Designing an Antibody Fv Against a DUF2513 Domain-Containing Protein

The target is a DUF2513 domain-containing protein from Blautia, with this sequence: MKRNWALINSIVKTIAESDKDIFGVNDFKSAENSEEEVKYTLKLMLDRGLVFDETTRYGVVQVGQLTWMGQNYYEDKGHQKMCERL
The starting binder is an antibody Fv, numbered straight along each chain, with H: for heavy and L: for light: VH: QVQLQESGPGLVKPSETLSLTCTVSGGSVSDLSYSWGWIRQPPGKGLEWIGSILGEEFAKYNPSLKSRVTISVDTSKNQFSLKMNSMTAADTAVYYCARGPGGGGGRPSPKGAGSFQYWGQGTLVTVSS VL: QSALTQPPSVSGAPGQRVAISCTGSSASSGSRKYFHWYQQLPRTAPKLLIYGNDERPSGVPDRFSGSQSGTSASLVITGLQPEDEADYFCQSQDIKRFIVVFGTGTKVTVL

Co-folded model of the target and the binder:
């Protein structure tokens, strides 16, 4: 599976603009983005440190708010430059 | 294992600019797993966060100081620096550099966010005419 | 200049229990608040004592403990020892804005 930048940006925007503490796959799946693609994308964002890890002790993938790096990604005027560092 | 050491002038005249440097050994200032901060303490008083930097470009500052503070990184020397303009007697303090979690790198835990585990020994800066 | 409010001083005899409060404003909706605690011995840099409300770094004795409730945090020292005489600072970070705030500090005196 490969990076879906549109999905990454949508997730980052949703988290940045939300008051929720914790997000899961069901918060982002849609007709355009399957559960499997959302799960892959959330794991990629965790591995790159864009979001805090809130994965349950039973392994259910969950993410928290944006980390400082994630907030910089949301605010960055040059998204590709930030992604090359990731 | 990481060590931080502040360096710079101990005396600054009023209205002039303070420049301090923190030299890092046993780690890299460009490691996005960590953030690098400046904290000060006036003699006999409490701690005040000045600002922190993540990587070379991502700085956050204490809102009360933001208009006159810049933090920067020199990766070739493995250093980060504080510049503070328009110094007054109220800025007399011990200045510390410190390392905390950055949020970069794999699967960051929220519990340590904003903490500072490693500190320099501090340097006294006196503002006197 | 938002600071976290701490009592200026507390004291206890060796072996006793002391508690230090740390009070701030409510977290914004959707933010997590984690409080950290530092011990500062005379003429030394602060040392991280507790992070994430209740976690002890390696080397910190278990007689130091922390807790959080609402916008307040507490540091408890049991079995008070002469070497615990120091200044103690709480600290938090706004998770959305990444602004760090320290507490006003508490001097612990061992009688």
């Amino acid at each position: 599976m490969k990076r879906n930048w549109a999905l990454i940006n949508s997730i980052v925007k949703t988290i940045a603009e939300s008051d929720k503490d914790i997000f899961g796959v069901n918060d982002f799946k849609s007709a355009e983005n399957s559960e499997e693609e959302v799960k892959y994308t959330l794991k990629l964002m965790l591995d790159r440190g864009l979001v805090f890890d809130e994965t349950t002790r039973y392994g259910v993938v969950q993410v928290g708010q944006l980390t400082w790096m994630g907030q910089n990604y949301y605010e960055d005027k040059g998204h590709q430059k930030m992604c090359e560092r990731l | 294992q990481v060590q931080l050491q502040e360096s710079g002038p101990g005396l600054v005249k009023p209205s002039e600019t303070l420049s301090l440097t923190c030299t890092v050994s046993g780690g890299s200032v460009s490691d996005l797993s960590y953030s690098w901060g400046w904290i000060r303490q006036p003699p006999g008083k409490g701690l005040e966060w000045i600002g922190s930097i993540l990587g070379e470009e991502f700085a956050k500052y204490n809102p009360s100081l933001k208009s006159r503070v810049t933090i920067s990184v020199d990766t070739s020397k493995n250093q980060f620096s504080l510049k503070m303009n328009s110094m007054t007697a109220a800025d007399t303090a011990v200045y510390y550099c410190a390392r905390g979690p950055g949020g970069g790198g794999g699967r960051p835990s929220p519990k340590g966010a904003g903490s500072f585990q490693y500190w320099g020994q501090g340097t006294l800066v006196t503002v006197s005419s | 200049q938002s600071a976290l409010t701490q009592p200026p001083s507390v004291s206890g005899a060796p072996g006793q229990r002391v508690a230090i409060s740390c009070t701030g404003s409510s977290a914004s909706s959707g933010s997590r608040k984690y409080f950290h605690w530092y011990q500062q011995l005379p003429r030394t840099a602060p040392k991280l004592l507790i992070y994430g409300n209740d976690e002890r770094p390696s080397g910190v004795p278990d007689r130091f403990s922390g807790s959080q409730s609402g916008t307040s945090a507490s540091l408890v020292i049991t079995g008070l020892q002469p070497e615990d005489e120091a200044d103690y600072f709480c600290q938090s970070q706004d998770i959305k804005r990444f602004i760090v705030v320290f507490g006003t500090g508490t001097k612990v005196t061992v009688l």
Every structure and every binding outcome here is computed by a model; nothing is measured.

1. Does changing H:Pro110Arg together with L:Gln93Met improve binding, or is it a liability? H:Pro110 sits in the third heavy loop, CDR-H3, and packs against the target's Phe52. L:Gln93, in CDR-L3, has no steady contact with the target. The pair is predicted to improve binding, and it becomes the current lead. H:Arg110 still lies against Phe52, L:Met93 still touches nothing steadily, and the backbone of L:Arg32 picks up a hydrogen bond to the target's Asp21. Arginine's positive charge may suit a surface with Asp53 and Glu54 close by, but the two changes are not separated.

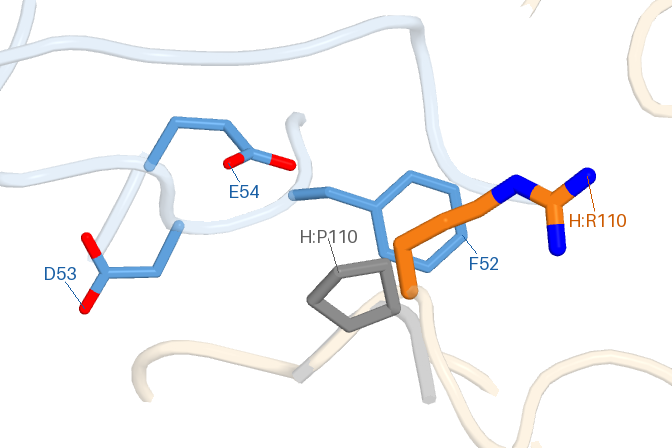
H:Pro110Arg near the target's Phe52, Asp53 and Glu54, with the old side chain gray, the new one orange and the target blue. Only one of the repeated predictions is pictured each time, with dashes for its possible hydrogen bonds; the text goes by what most predictions agree on, which may be fewer bonds.

2. Is the binder predicted to bind better or worse after H:Arg107His and L:Ile95Met? H:Arg107, in CDR-H3, is a busy residue: it pairs backbone to backbone with the target's Leu46, packs on Leu46 and Asp53, forms salt bridges with Asp47 and Asp53, and hydrogen-bonds to Thr55. L:Ile95, in CDR-L3, packs on Phe52. Worse, according to the model, so the current lead stays. Neither new side chain settles into a placement the model trusts. Histidine is shorter than arginine and may fill less of the space beside the aspartates, though the methionine could share the blame.

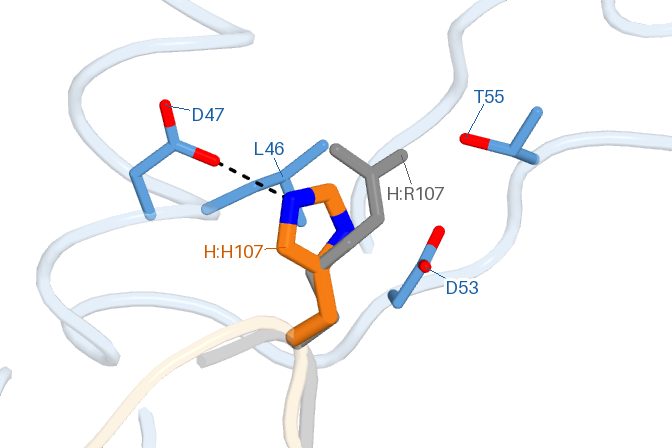
H:Arg107His beside the target's Leu46, Asp47, Asp53 and Thr55.

3. In which direction does H:Lys60Leu push binding? This residue is in CDR-H2, where the lysine lies against the target's Trp68. Downward, the model predicts, and the current lead is kept. The leucine has no reliable placement, so there are no new contacts to read. One guess is that a greasy, branched side chain sits less comfortably here than a long, flexible one.

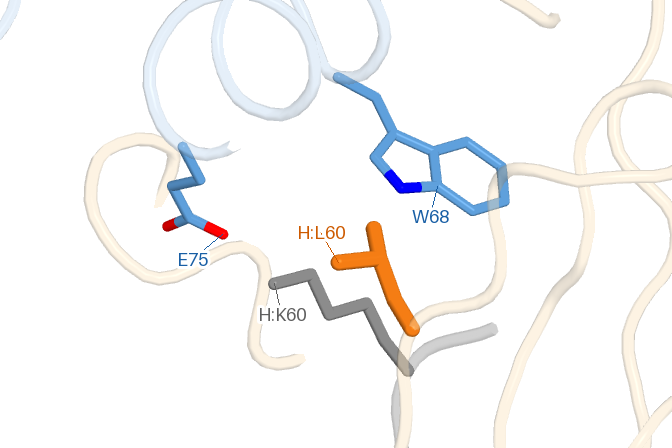
H:Lys60Leu near the target's Trp68 and Glu75.

4. Tell me whether H:Gly102Leu with H:Arg110Lys affects how the binder binds the target. Both positions are in CDR-H3. H:Gly102 only grazes Trp68, while H:Arg110, carried in from the first trial, packs on Phe52. It seems to: binding is predicted to weaken by a large margin, and the current lead stands. Neither replacement is placed with any certainty. Lysine keeps the positive charge, so a simple loss of charge doesn't account for the drop; leucine's bulk in place of a glycine may disturb the loop. The pair leaves that open.

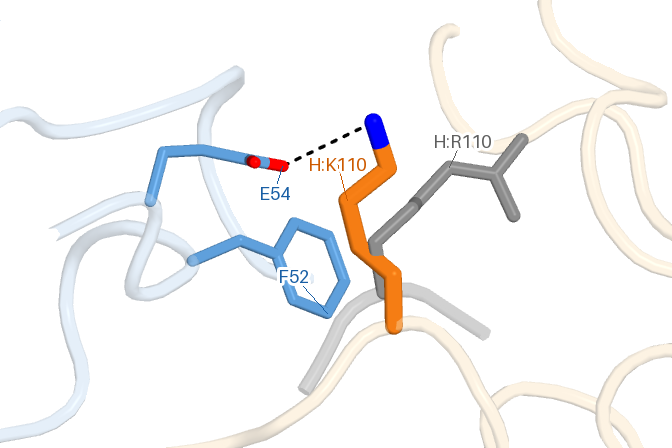
H:Arg110Lys near the target's Phe52 and Glu54.

5. Tell me whether the H:Leu54Lys, L:Ser31Trp variant gains or loses affinity for the target. H:Leu54, in CDR-H2, packs on Trp68. L:Ser31, in CDR-L1, just brushes the target's Asp19 and Asp21. It loses affinity, and heavily, by the model's estimate; the current lead is unchanged. Neither new residue gets a dependable position. Lysine puts a charge where an oily side chain had been resting on an aromatic ring, which is a likely cost, but the large tryptophan arrives at the same time and could contribute.

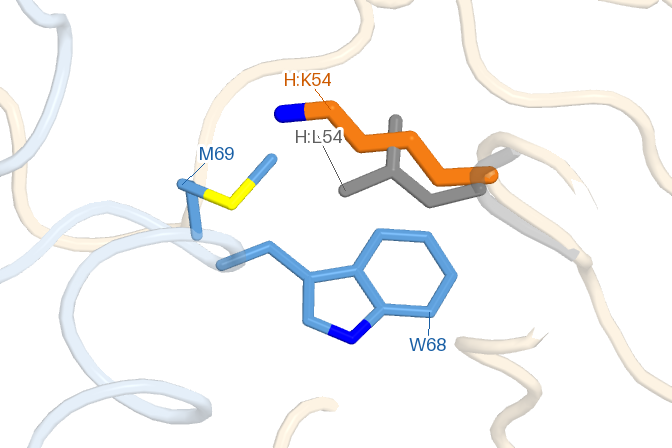
H:Leu54Lys near the target's Trp68 and Met69, with the variant laid onto the earlier design's pose.

6. L:Gly30Tyr plus L:Lys96Tyr: keep or toss, binding-wise? L:Gly30, in CDR-L1, skims past Asp19 and Asp21. L:Lys96, in CDR-L3, does far more: its side chain hydrogen-bonds to the backbone of the target's Ile15, Ala16 and Ser18, and to Gln65. Toss; predicted binding is far worse, and the current lead remains. The model can't place either tyrosine securely. Tyrosine lacks lysine's positive charge and flexible reach, so those hydrogen bonds may well be gone, though the bulk added at position 30 can't be ruled out as a cause.

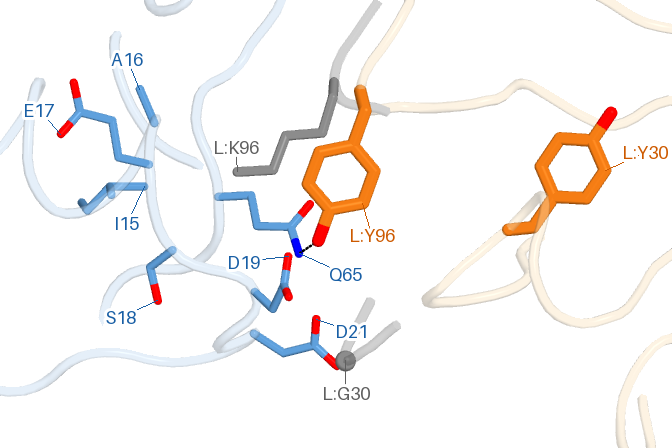
L:Lys96Tyr and L:Gly30Tyr near the target's Ile15, Ala16, Glu17, Ser18, Asp19, Asp21 and Gln65.

7. Does L:Ile95Gly improve binding, or is it a liability? Here the CDR-L3 isoleucine, which packs on the target's Phe52, changes alone. It's a liability, and a large one in the prediction, so the current lead holds. The glycine's position is uncertain, but the chemistry is simple: glycine has no side chain to lay against an aromatic ring. Because nothing else changes, this is fair evidence that the model values the isoleucine.

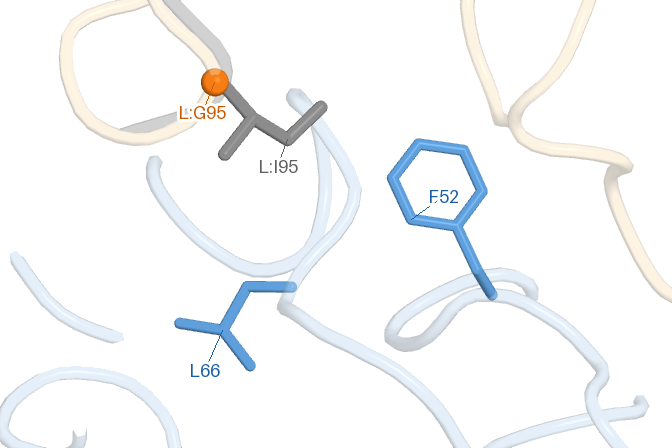
L:Ile95Gly near the target's Phe52 and Leu66.

8. Does the model expect the binder to do better or worse after L:Ser29Leu? The serine is in CDR-L1 and makes no steady contact with the target. Worse, apparently, in the model's view, and the current lead carries on. The leucine is not placed reliably, and since the serine had no contact to lose, the contacts don't explain the result. Perhaps an oily side chain is simply a poor exchange for a small polar one here.

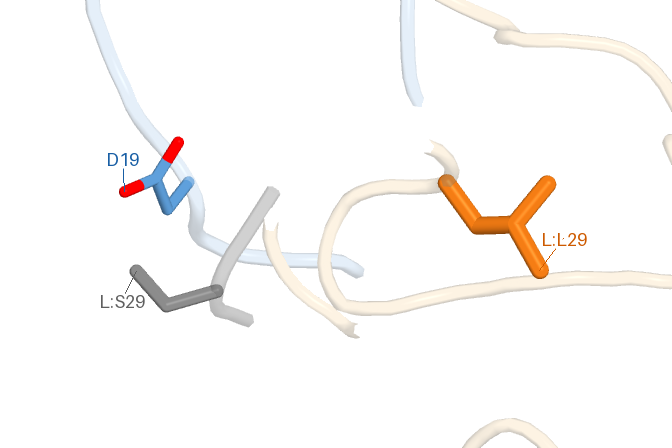
L:Ser29Leu near the target's Asp19, with the variant laid onto the earlier design's pose.

9. In which direction does H:Gly106Arg push binding? The glycine is in CDR-H3 and no more than skims the target's Leu46 and Asp47. Upward, and by a lot, the model predicts: this is the new current lead. H:Arg106 packs on Asp47 and forms a salt bridge with it, and the backbone of H:Gly103 gains a hydrogen bond to the target's Thr67. Opposite charges offer the natural explanation, with a positive side chain now meeting an aspartate that the glycine could only brush.

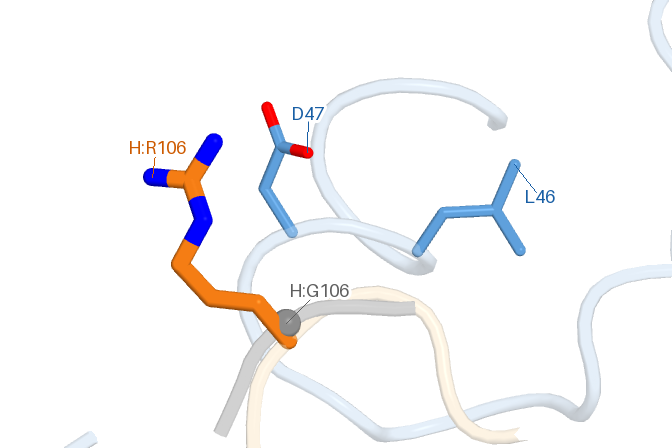
H:Gly106Arg beside the target's Leu46 and Asp47.

10. Tell me whether H:Lys60Arg with L:Ile95Leu affects how the binder binds the target. The lysine, in CDR-H2, packs on Trp68; the isoleucine, in CDR-L3, packs on Phe52. It seems to: binding is predicted to weaken greatly, and the current lead stays put. Yet H:Arg60 keeps Trp68 and adds a salt bridge with the target's Glu75, and L:Leu95 keeps Phe52. Elsewhere, H:Glu57 and H:Arg110 gain salt bridges with the target's Lys81 and Glu54, while hydrogen bonds from H:Gly103 to Thr67, L:Arg32 to Asp21 and L:Lys96 to Ile15 disappear. Those losses may matter, but the contacts don't clearly explain so large a drop.

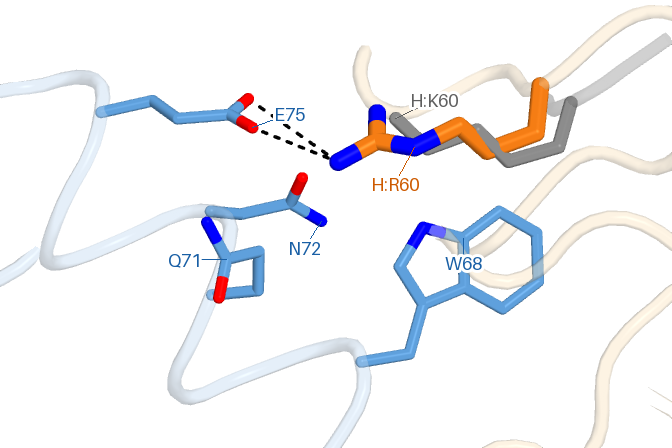
H:Lys60Arg near the target's Trp68, Gln71, Asn72 and Glu75.

11. Tell me whether the H:Arg107Ile variant gains or loses affinity for the target. We return to the busy CDR-H3 arginine, this time alone. In the current lead it pairs through its backbone with Leu46, packs on Leu46 and Asp53, forms a salt bridge with Asp53 and hydrogen-bonds to Thr55. It loses affinity, with a large predicted drop, and the current lead survives. The isoleucine has no trustworthy placement. Its side chain is purely greasy, with neither a charge nor a polar group to offer the aspartates and threonine, which probably hurts.

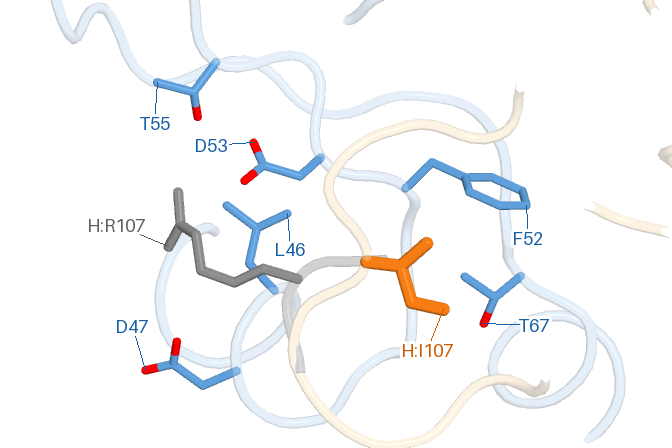
H:Arg107Ile near the target's Leu46, Asp47, Phe52, Asp53, Thr55 and Thr67.

12. H:Gly100Ala: keep or toss, binding-wise? This glycine is near the start of CDR-H3 and has no steady contact with the target. Keep; binding is predicted to improve, and we have a new current lead. The alanine doesn't touch the target steadily either. What appears instead is a backbone-to-backbone hydrogen bond between H:Gly103 and the target's Trp68. Alanine is less flexible than glycine, so it may help the loop hold a useful shape, an indirect effect at best.

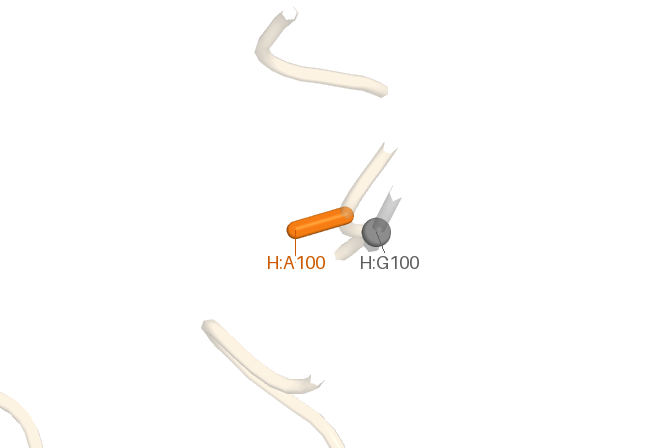
H:Gly100Ala, with no target residue close enough to be drawn.

13. Does H:Ile53Leu together with H:Ser109Phe improve binding, or is it a liability? H:Ile53, in CDR-H2, makes only glancing contact with Trp68, and H:Ser109, in CDR-H3, does the same with Phe52. It's a liability, a severe one by prediction, so the current lead remains. Neither new side chain can be located with assurance. Isoleucine to leucine is a mild change, whereas serine to phenylalanine adds a large ring that may crowd the loop. That is a suspicion only, as the two come together.

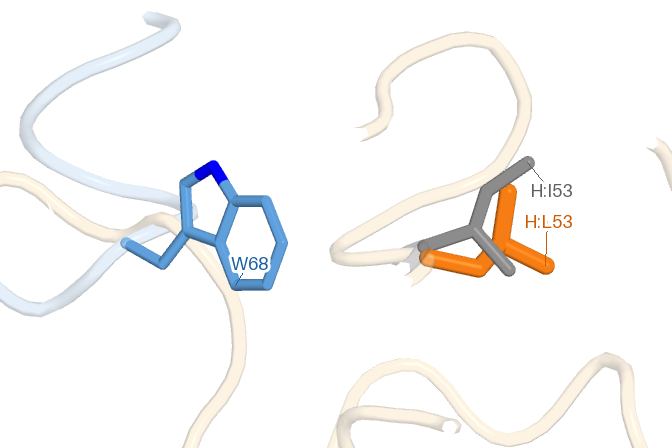
H:Ile53Leu near the target's Trp68, with the variant laid onto the earlier design's pose.

14. Is predicted binding better or worse after H:Lys60Leu, now tried on the improved current lead? The lysine still packs on Trp68. Worse again, says the model, and the lead is not replaced. This time the leucine is visible, and it does pack on Trp68. H:Arg110 gains a salt bridge with Glu54, but L:Arg32 loses its backbone hydrogen bond to Asp21, L:Ile95 its packing on Phe52, and L:Lys96 its hydrogen bond to the backbone of Ile15. The light chain's weaker hold may be the cost, though how leucine would cause it is unclear.

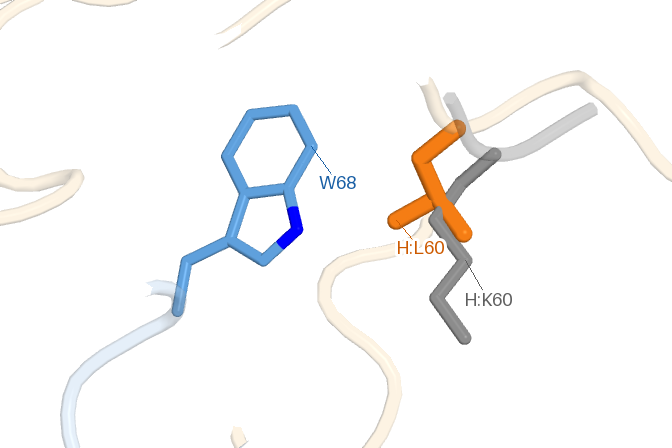
H:Lys60Leu near the target's Trp68, in the later design.

15. In which direction does H:Lys60Gly push binding? The same lysine, packed on the same Trp68, now loses its side chain altogether. Nowhere; predicted binding stays about the same, and the current lead is kept. The glycine merely grazes Trp68. So the lysine's charge and packing seem to add little, and the trouble with leucine probably comes from leucine itself, not from the lysine's absence.

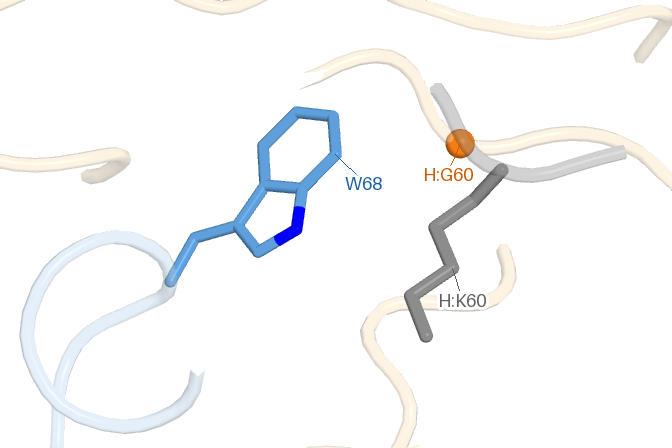
H:Lys60Gly near the target's Trp68.

16. Tell me whether H:Ile53Met affects how the binder binds the target. The isoleucine, in CDR-H2, touches Trp68 only lightly. It doesn't appear to: predicted binding is about the same, and the current lead stays. The methionine touches Trp68 just as lightly. Both side chains are uncharged, greasy and similar in size, so a quiet result is reasonable. It hints that position 53 is forgiving, without proving that leucine there was harmless.

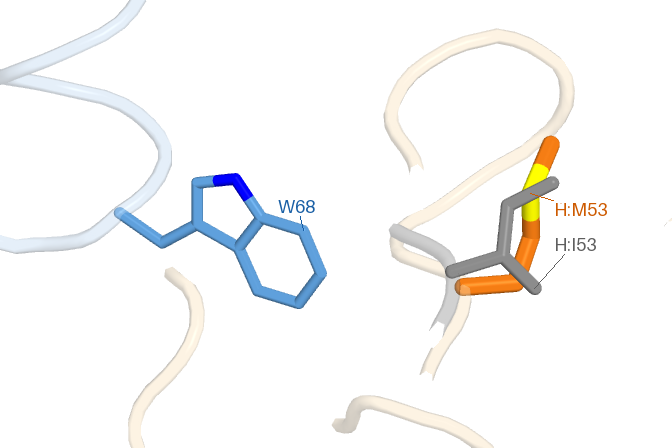
H:Ile53Met near the target's Trp68.

17. Tell me whether the H:Arg107Tyr, L:Phe98Val variant gains or loses affinity for the target. H:Arg107 has its backbone pairing with Leu46, its packing on Leu46 and Asp53, its salt bridges with Asp47 and Asp53, and its hydrogen bond to Thr55. L:Phe98, in CDR-L3, packs on Thr67, Trp68 and Gln71. It gains affinity, the model predicts, and becomes the current lead. H:Tyr107 keeps the backbone pairing and packs on Leu46, Asp47 and Asp53, without the salt bridges. L:Val98 keeps only Trp68. Nearby, the backbone of L:Ile95 gains a hydrogen bond to Gln71, and L:Lys96 trades its hydrogen bonds to Ile15 and Gln65 for a salt bridge with Asp19. Tyrosine's broad, partly polar ring may make up for the lost charge, but the credit can't be divided.

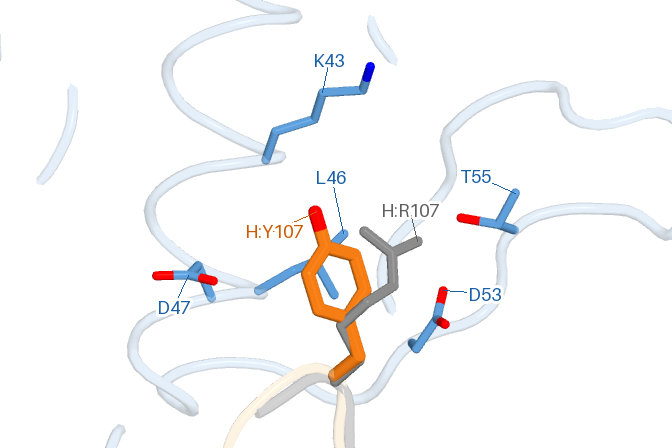
H:Arg107Tyr near the target's Lys43, Leu46, Asp47, Asp53 and Thr55.

18. H:Gly103Val plus L:Gly30Asn: keep or toss, binding-wise? H:Gly103, in CDR-H3, pairs backbone to backbone with the target's Trp68 and Met69. L:Gly30, in CDR-L1, brushes Asp19 and Asp21. Toss; predicted binding is far worse, and the current lead stands. H:Val103 packs on Phe52, Thr67, Trp68 and Met69, but the backbone pairing is gone. L:Asn30 only skims Asp21. L:Ile95 gains packing on Gln65, while H:Phe58 loses Trp68, and L:Arg32 loses both its packing on Asp21 and its salt bridge with Glu54. Valine's bulk may keep the backbone from coming as close as glycine allows, though the asparagine may also play a part.

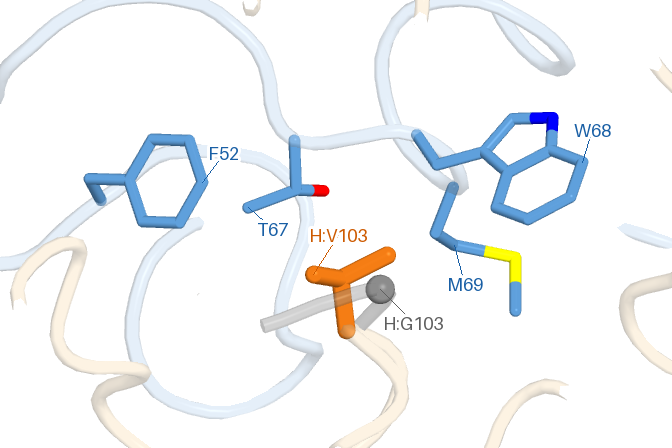
H:Gly103Val near the target's Phe52, Thr67, Trp68 and Met69.

The best design overall is the one from trial 17, with predicted binding far stronger than the start's. It carries H:Gly100Ala, H:Gly106Arg, H:Arg107Tyr, H:Pro110Arg, L:Gln93Met and L:Phe98Val: VH: QVQLQESGPGLVKPSETLSLTCTVSGGSVSDLSYSWGWIRQPPGKGLEWIGSILGEEFAKYNPSLKSRVTISVDTSKNQFSLKMNSMTAADTAVYYCARAPGGGGRYPSRKGAGSFQYWGQGTLVTVSS VL: QSALTQPPSVSGAPGQRVAISCTGSSASSGSRKYFHWYQQLPRTAPKLLIYGNDERPSGVPDRFSGSQSGTSASLVITGLQPEDEADYFCQSMDIKRVIVVFGTGTKVTVL

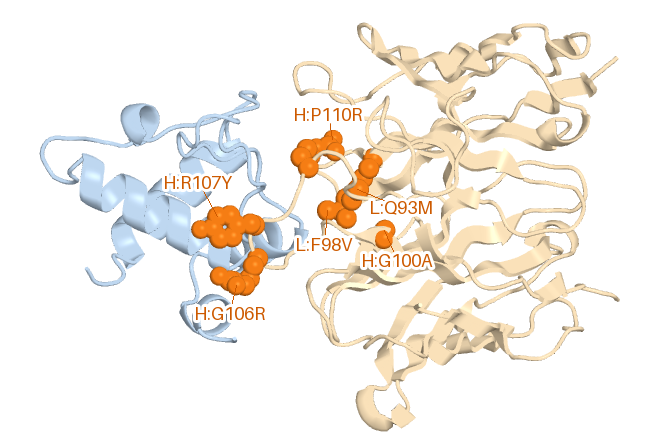
The whole final complex, with the target pale blue, the binder pale orange and the side chains that differ from the start shown as orange spheres.

So what does this target want from a binder? The predictions favor three things. First, greasy cover for its exposed Trp68, Met69 and Phe52: H:Leu32, H:Leu54 and H:Phe58 serve the first two, and L:Ile95 serves Phe52. Removing that isoleucine's side chain is predicted to be costly on its own; leucine and methionine there appear only in losing pairs, so they remain unsettled.

Second, positive charge for its acidic patches. H:Arg106 facing Asp47 is the clearest single predicted gain. L:Arg32 meets Glu54, and L:Lys96 reaches Asp19 and the backbone of Ala16 and Ser18; tyrosine at 96 fares badly, though in a pair. At H:107, tyrosine is favored and isoleucine is not, so a side chain with some polar character seems the safer choice, with histidine's paired loss left in doubt.

Third, a CDR-H3 that can come close. H:Gly103 meets Trp68 and Met69 through its backbone, and the predictions advise against bulk there, and perhaps at H:102 and H:109, with the caution that each was tested alongside another change. Avoid leucine at L:29, and also at H:60, where even glycine is predicted to do no harm. At H:110, arginine is the choice the predictions support, while lysine has been seen only in a losing pair.